The site on this NUDIX hydrolase from a Nitrososphaeria archaeon poses a mixed chemical problem. A binder has to cover a largely hydrophobic surface of helices, strand and loop while accommodating tyrosine hydroxyls, exposed backbone and nearby charges. All structures and binding outcomes here are computed, and none is measured.

Target sequence: MSEIKESKIIYSGRVVRLRIDYLKDRKIKIREVVEHPGAVAILPVISRDRILLINQYRYPVGKWILEVPAGTIKDGESPDECALRELEEETGYRARILKKMLTIYPSPGYSTESIHIYVASGLEKSTQKLEEDEELTIIEMGVDEAIEELMKRNEVDGKTFLALLYYKYLYQGYG

Starting binder, 64 residues: MSPEEREFLKVLQEKRSKMSSTDFKELLAAFLMLLDQIESGGPAGKNAKELMARFAEAIEEKYS

A model of the two together, with the target as the first chain:
Amino acid sequence: MSEIKESKIIYSGRVVRLRIDYLKDRKIKIREVVEHPGAVAILPVISRDRILLINQYRYPVGKWILEVPAGTIKDGESPDECALRELEEETGYRARILKKMLTIYPSPGYSTESIHIYVASGLEKSTQKLEEDEELTIIEMGVDEAIEELMKRNEVDGKTFLALLYYKYLYQGYG
Amino acid sequence: MSPEEREFLKVLQEKRSKMSSTDFKELLAAFLMLLDQIESGGPAGKNAKELMARFAEAIEEKYS
């Protein structure tokens, strides 16, 4: 419908790029786009009903958020490669089995970000390698316990909640 | 309302009496999260419709 007449990069950072598109459709229209390379999230499974979550400080919202391990895909990296790397770096576990569960778009109204969500099992101890700006702790929980905790809160990480529901109803419920 | 939204709600209604209140609340939350994605349209909307269909199928099977 609308024709892009001009695109300008306003900011290009380590993770996001802000682009402004000027569209012509009877009038000049502006679209603000946050470009993002994409992300992964990983639900680490210790046993059928025991999983690992992290409590991570999220600077943009200024709070500790209970969530699945997650990270941004690097140049030249596949989502699968990123998932294994982020899991090991954040939790200190390697996974022998990695299975894609779902993809979500956390904010498609202005961001290109997609999040590829995996289940990881067959966990083996390795070495945690946190980035300098990462603050997190690892928490083992039951699946139902985790969902209940998130539902009690009024501030919930969306990807984590949906991943747990998918795991409970679609992944494990099909014995 | 899309066919996927309609089917999800239909299955929730049909299986309500076999669900715990906890299960019902959780699945309704999943519906609402996916509905928000559907309203975005494009690839996000298409993806969310597919997930909604998968959840509806799971509900039908789990509470048959």

The binder meets the target through its second and third helices. Each step alters the parent sequence, meaning the best design so far, and is compared with it.

## Step 1: Q37Y + Y63H

Binder Q37, in helix 2, hydrogen-bonds to the backbone of target Y105, while Y63 grazes target Y169. Carrying Q37Y + Y63H, the binder is predicted to bind less well than the parent sequence. Y37 lies against target I104 and L162, but the backbone bond disappears, as does another between binder N47 and target T103. H63 makes no lasting contact. The added hydrophobic contact may not repay these losses.

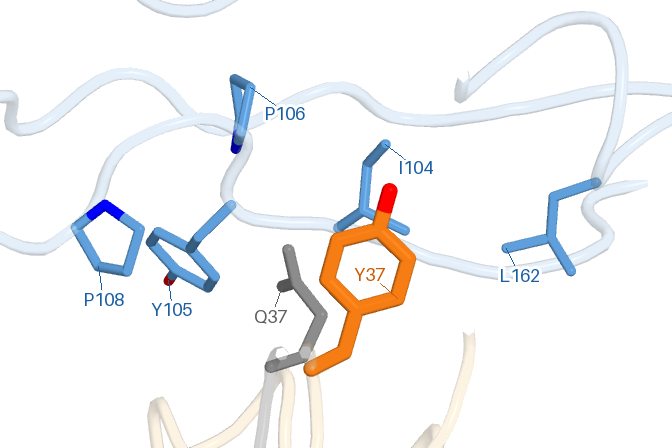
Q37Y near target I104, Y105 and L162, with the old side chain gray, the new one orange and target residues blue. These views use one predicted model apiece and draw its polar contacts as dashes; the text goes by what most predictions agree on, which may be fewer bonds.

## Step 2: L27D + E61V

Binder L27, in helix 2, rests against target Y169, while E61 has no regular partner. Should the binder carry L27D + E61V, its predicted affinity falls sharply. No reliable complex emerges. A carboxylate is plausibly a poor replacement for leucine beside an aromatic ring, though valine may also weaken helix 3.

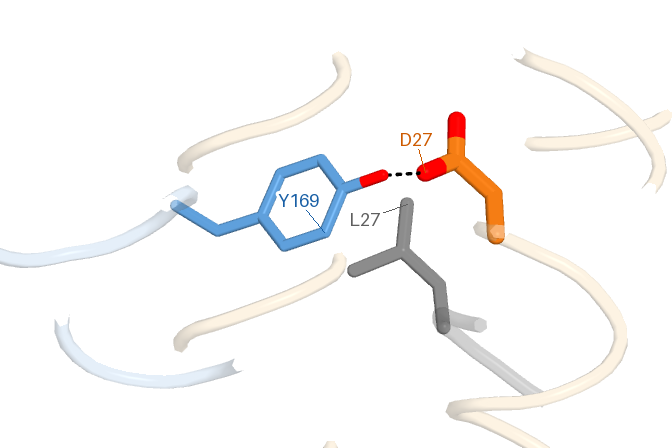
L27D beside target Y169.

## Step 3: E26R + L27Q + L34K

Binder E26, in helix 2, forms a salt bridge with target K168, hydrogen-bonds to Y169 and contacts I147 and L165, though it lies near the like-charged D144. L27 meets target Y169, and L34 skims L162. With E26R + L27Q + L34K, modelled binding suffers severely. The binder's placement becomes uncertain. Charge reversal opposite K168 and the loss of both leucines are all possible causes.

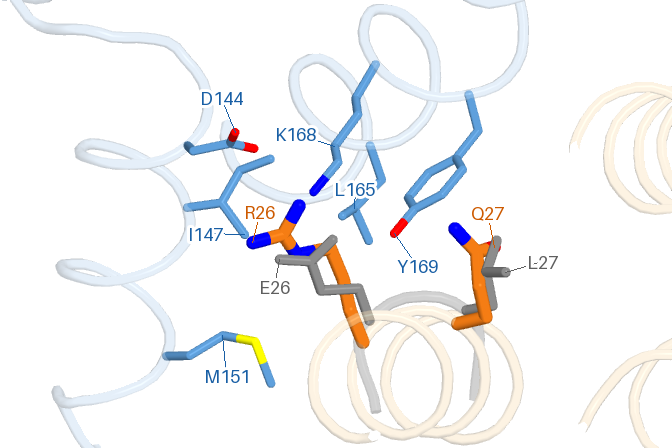
E26R and L27Q near target D144, K168 and Y169, with the variant laid onto the earlier design's pose.

## Step 4: K25M + L27Y

Binder K25 brushes target M151, and L27 sits against Y169. Carrying K25M + L27Y, the binder is greatly impaired in predicted binding. No dependable pose is found. Tyrosine may be too bulky or polar for position 27, although K25M cannot be excluded.

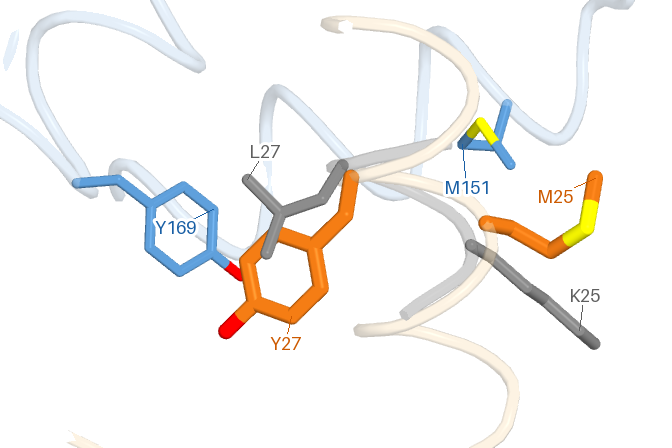
K25M and L27Y near target M151 and Y169.

## Step 5: K25L + A29R + E61K

Binder A29, in helix 2, lies against target F161, while K25 has only marginal contact with M151 and E61 has no steady partner. Should the binder carry K25L + A29R + E61K, its computed affinity drops steeply. The complex is not confidently modelled. One suspect is the long, charged arginine in a space that a methyl group filled.

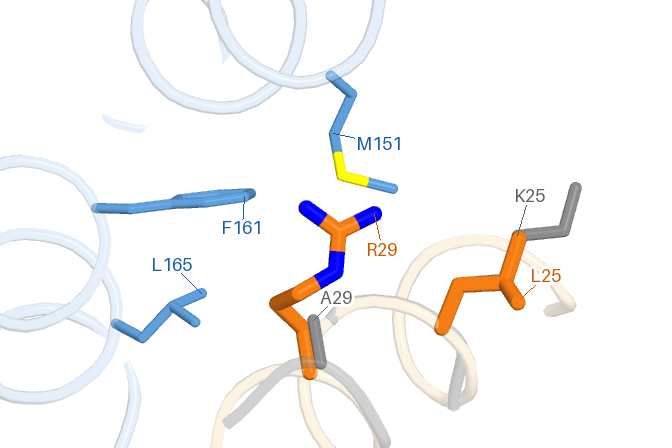
A29R and K25L near target M151, F161 and L165.

## Step 6: L51P + E57M

Binder L51, in helix 3, contacts target L102 and Y166, while E57 does not engage the target. With L51P + E57M, predicted binding suffers. P51 keeps the same partners and M57 finds none. Elsewhere, binder A30 and Q37 gain contacts, but D23 loses its salt bridge to target K168. Proline lacks a backbone NH and may distort the helix, shifting the whole interface.

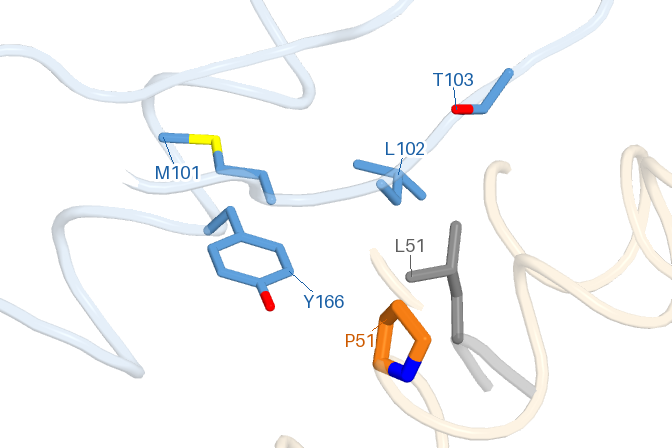
L51P near target L102 and Y166.

## Step 7: L27F + P43E

Binder L27 touches target Y169, and P43, early in helix 3, grazes Y105. Carrying L27F + P43E, the binder is impaired in predicted binding. F27 still meets Y169, and E43 has no lasting contact. Binder K25 and Q37 gain contacts, while D23 loses its salt bridge and its packing against Y169. The larger ring may displace this end of helix 2.

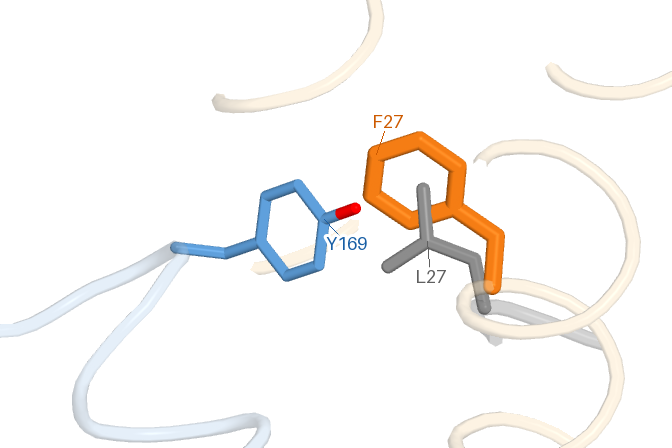
L27F beside target Y169.

## Step 8: A30W + L34I

Binder A30 and L34, both in helix 2, lightly touch target L165 and L162, respectively. Should the binder carry A30W + L34I, its affinity is expected to fall greatly. No credible bound arrangement results. Tryptophan probably exceeds the room available, although the branched isoleucine may contribute.

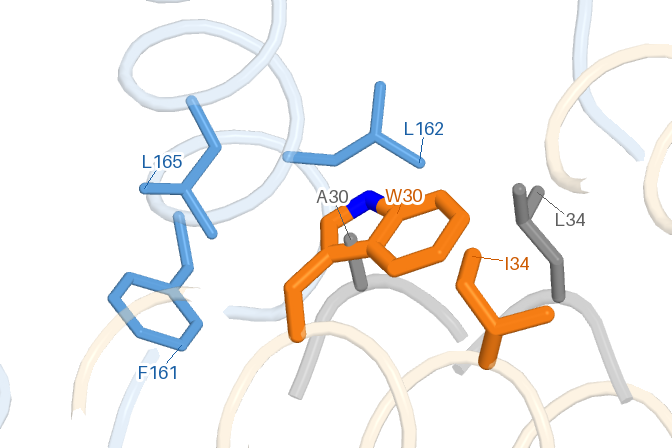
A30W and L34I near target F161, L162 and L165.

## Step 9: D23E + E26D + L27A

Binder D23 and E26 both pair with target K168 and hydrogen-bond to Y169, which L27 also contacts. With D23E + E26D + L27A, computed binding suffers badly. The pose cannot be assigned reliably. Both charges are conserved, so altered reach, the lost leucine surface or both may be responsible.

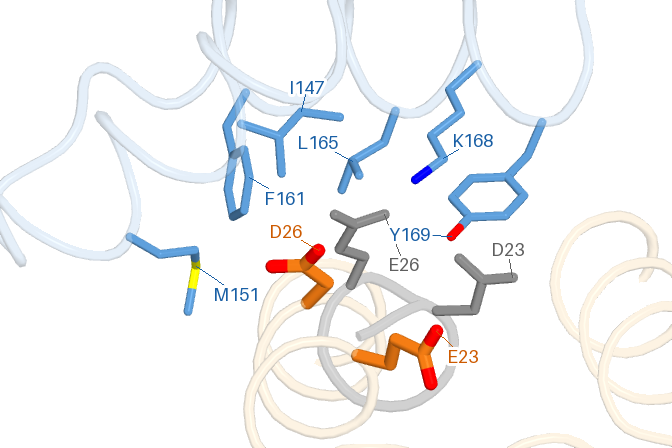
E26D and D23E near target L165, K168 and Y169.

## Step 10: E26D + Y63L

Binder E26 spans target I147, L165, K168 and Y169, and Y63 skims Y169. Carrying E26D + Y63L, the binder is predicted to bind far more weakly. D26 retains the salt bridge and hydrogen bond but no longer reaches I147. L63 makes no steady contact, and binder A58 leaves target L170. Glutamate's extra methylene may matter, though these modest losses do not fully explain so large a decline.

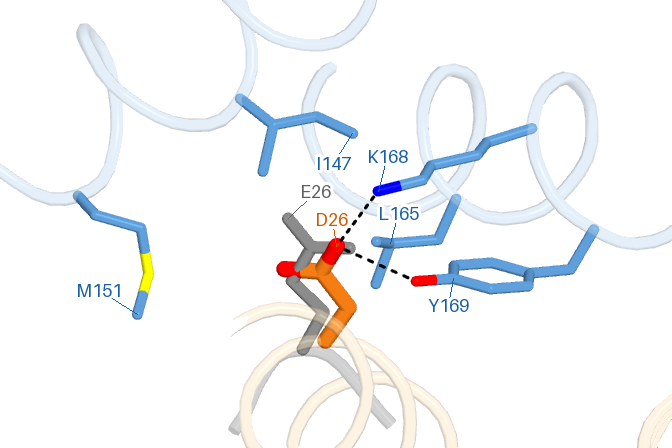
E26D near target I147, L165, K168 and Y169.

## Step 11: L28Q + M33L + K62R

Binder M33, in helix 2, lies against target G158, F161 and L162. K62, in helix 3, contacts target Y169, and L28 has no regular target partner. Should the binder carry L28Q + M33L + K62R, its predicted affinity rises, and this variant becomes the parent sequence. L33 keeps F161 and L162 while giving up G158, and binder L34 now settles against L162. R62 stays on Y169, and Q28 remains off the target. The more compact leucine may let helix 2 seat better, but no change is isolated.

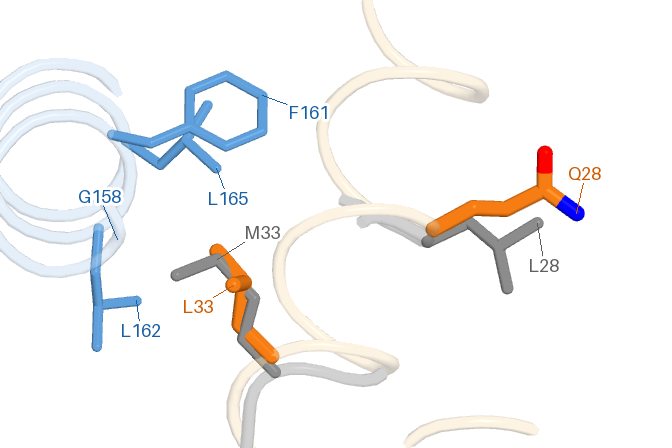
M33L and L28Q, with target G158, F161, L162 and L165.

## Step 12: K25Q + A44L

Binder K25 brushes target M151, and A44, in helix 3, rests on Y105. With K25Q + A44L, modelled binding suffers. Q25 remains marginal, while L44 reaches target T103, I104 and Y105. However, binder S40 loses target P108, and R62 approaches the like-charged K168. The added bulk may push the binder away from the target loop.

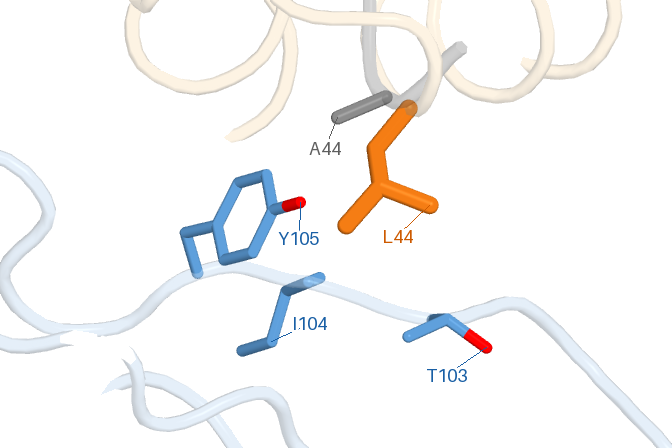
A44L near target T103, I104 and Y105, with the old binder laid onto the new pose.

## Step 13: P43E + L51I

Binder P43 grazes target Y105, and L51 contacts L102 and Y166. Carrying P43E + L51I, the binder is improved in predicted binding and becomes the parent sequence. I51 keeps the same partners, and E43 has none. Binder R54 and F55 each lose some packing and R62 nears target K168, so the contacts do not explain the gain. Isoleucine may fit better, or glutamate may stabilize the start of the helix, although P43E also appears in the weaker variant of step 7.

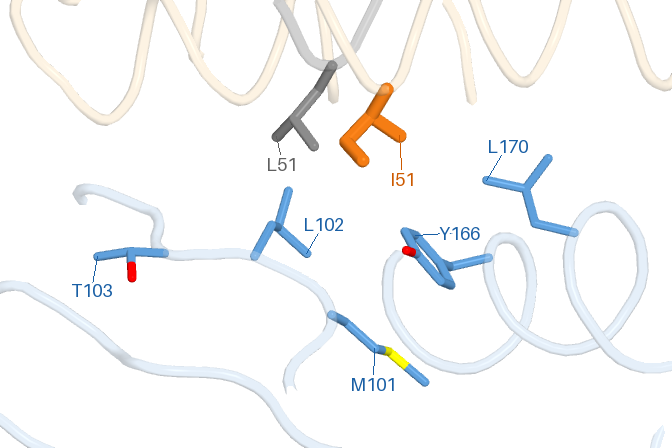
L51I near target L102, Y166 and L170.

## Step 14: S40A + R54K

Binder S40, late in helix 2, touches target P108. R54, in helix 3, hydrogen-bonds to target Y166 and contacts L170. Should the binder carry S40A + R54K, its predicted affinity holds about steady, and the parent sequence is kept. A40 meets both Y105 and P108, while K54 retains L170 but loses the hydrogen bond. The effects may cancel, or both may be small.

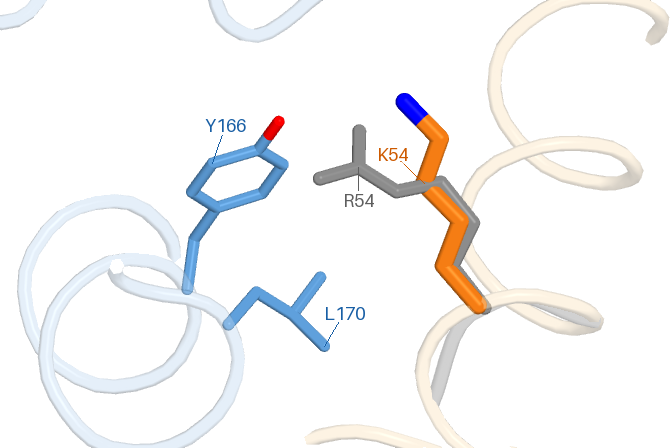
R54K near target Y166 and L170.

## Step 15: E26N + G41R + Y63P

Binder E26 pairs with target K168 and contacts I147, L165 and Y169. G41, in a loop, and Y63 lightly touch target Y105 and Y169, respectively. With E26N + G41R + Y63P, computed binding suffers greatly. N26 keeps L165 and Y169 but loses I147 and the salt bridge, and binder D23 also loses its bridge. Neither R41 nor P63 engages the target. Leaving K168 unpaired is a likely cost, and replacing glycine or introducing proline may add backbone strain.

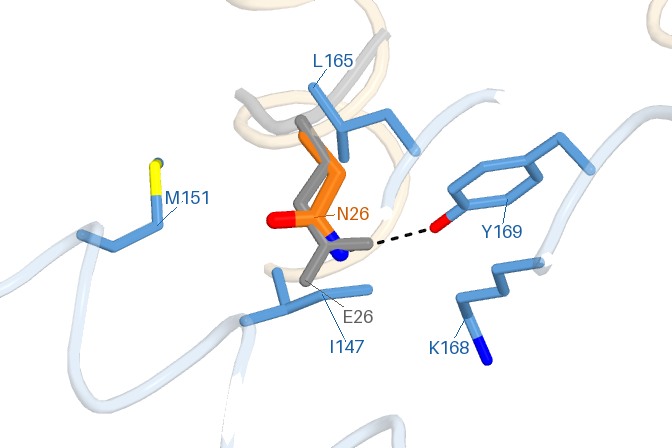
E26N near target I147, L165, K168 and Y169.

## Step 16: A29L + F55V + R62Q

Binder A29 meets target F161. In helix 3, F55 lies against target Y166, Y169 and L170, and R62 touches Y169 close to K168. Carrying A29L + F55V + R62Q, the binder is severely impaired in predicted binding. No trustworthy pose remains. Valine may leave a cavity and leucine may crowd F161, outweighing any relief of charge repulsion.

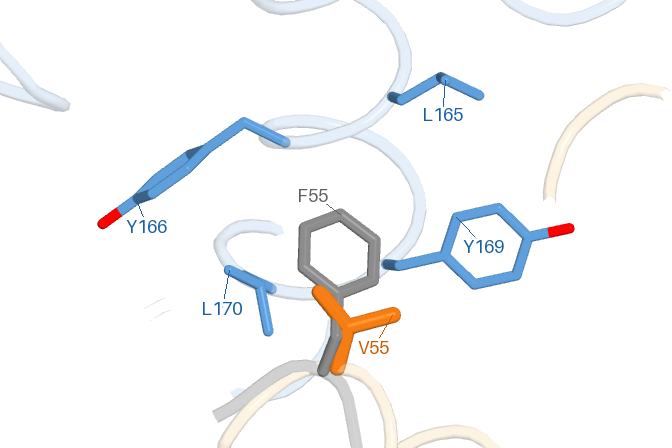
F55V near target L165, Y166, Y169 and L170.

## The resulting design

The best design is that of step 13, carrying L28Q + M33L + P43E + L51I + K62R. Its interface is confidently modelled, and it is predicted to bind far better than the starting binder.

Final sequence: MSPEEREFLKVLQEKRSKMSSTDFKELQAAFLLLLDQIESGGEAGKNAKEIMARFAEAIEERYS

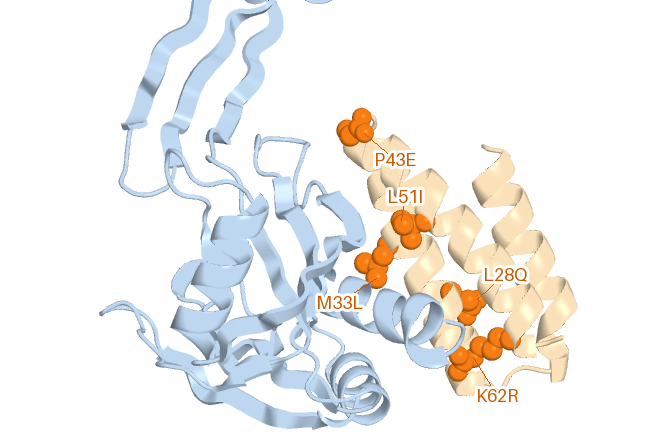
The whole final complex, with the target pale blue, the binder pale orange and side chains that differ from the start as orange spheres.

## What the target favors

Because every step combines changes, preferences at single positions are inferences. The predictions favor acidic binder residues at 23 and 26, facing target K168 and Y169, with glutamate at 26 long enough to reach I147. They favor leucine at 27 against Y169, since every variant replacing it fares worse.

Along target F161, L162 and L165, the favored pattern is alanine at binder 29 and 30 with leucine at 33 and 34. Glutamine at 37 bonds to the target's Y105 backbone, with small residues at 40 and 44 beside that loop. In helix 3, isoleucine at 51 and phenylalanine at 55 cover target L102, Y166, Y169 and L170. Arginine at 62 also meets Y169, and position 54 appears to accept arginine or lysine.

The predictions disfavor bulk at binder 29, 30 and 44, a shorter, neutral or positive residue at 26, proline at 51 and a small residue at 55. Variants that replace Y63 also fare worse, though always alongside other likely causes. Overall, the models favor modestly sized hydrophobic side chains that fit closely while leaving the salt bridges to K168 intact.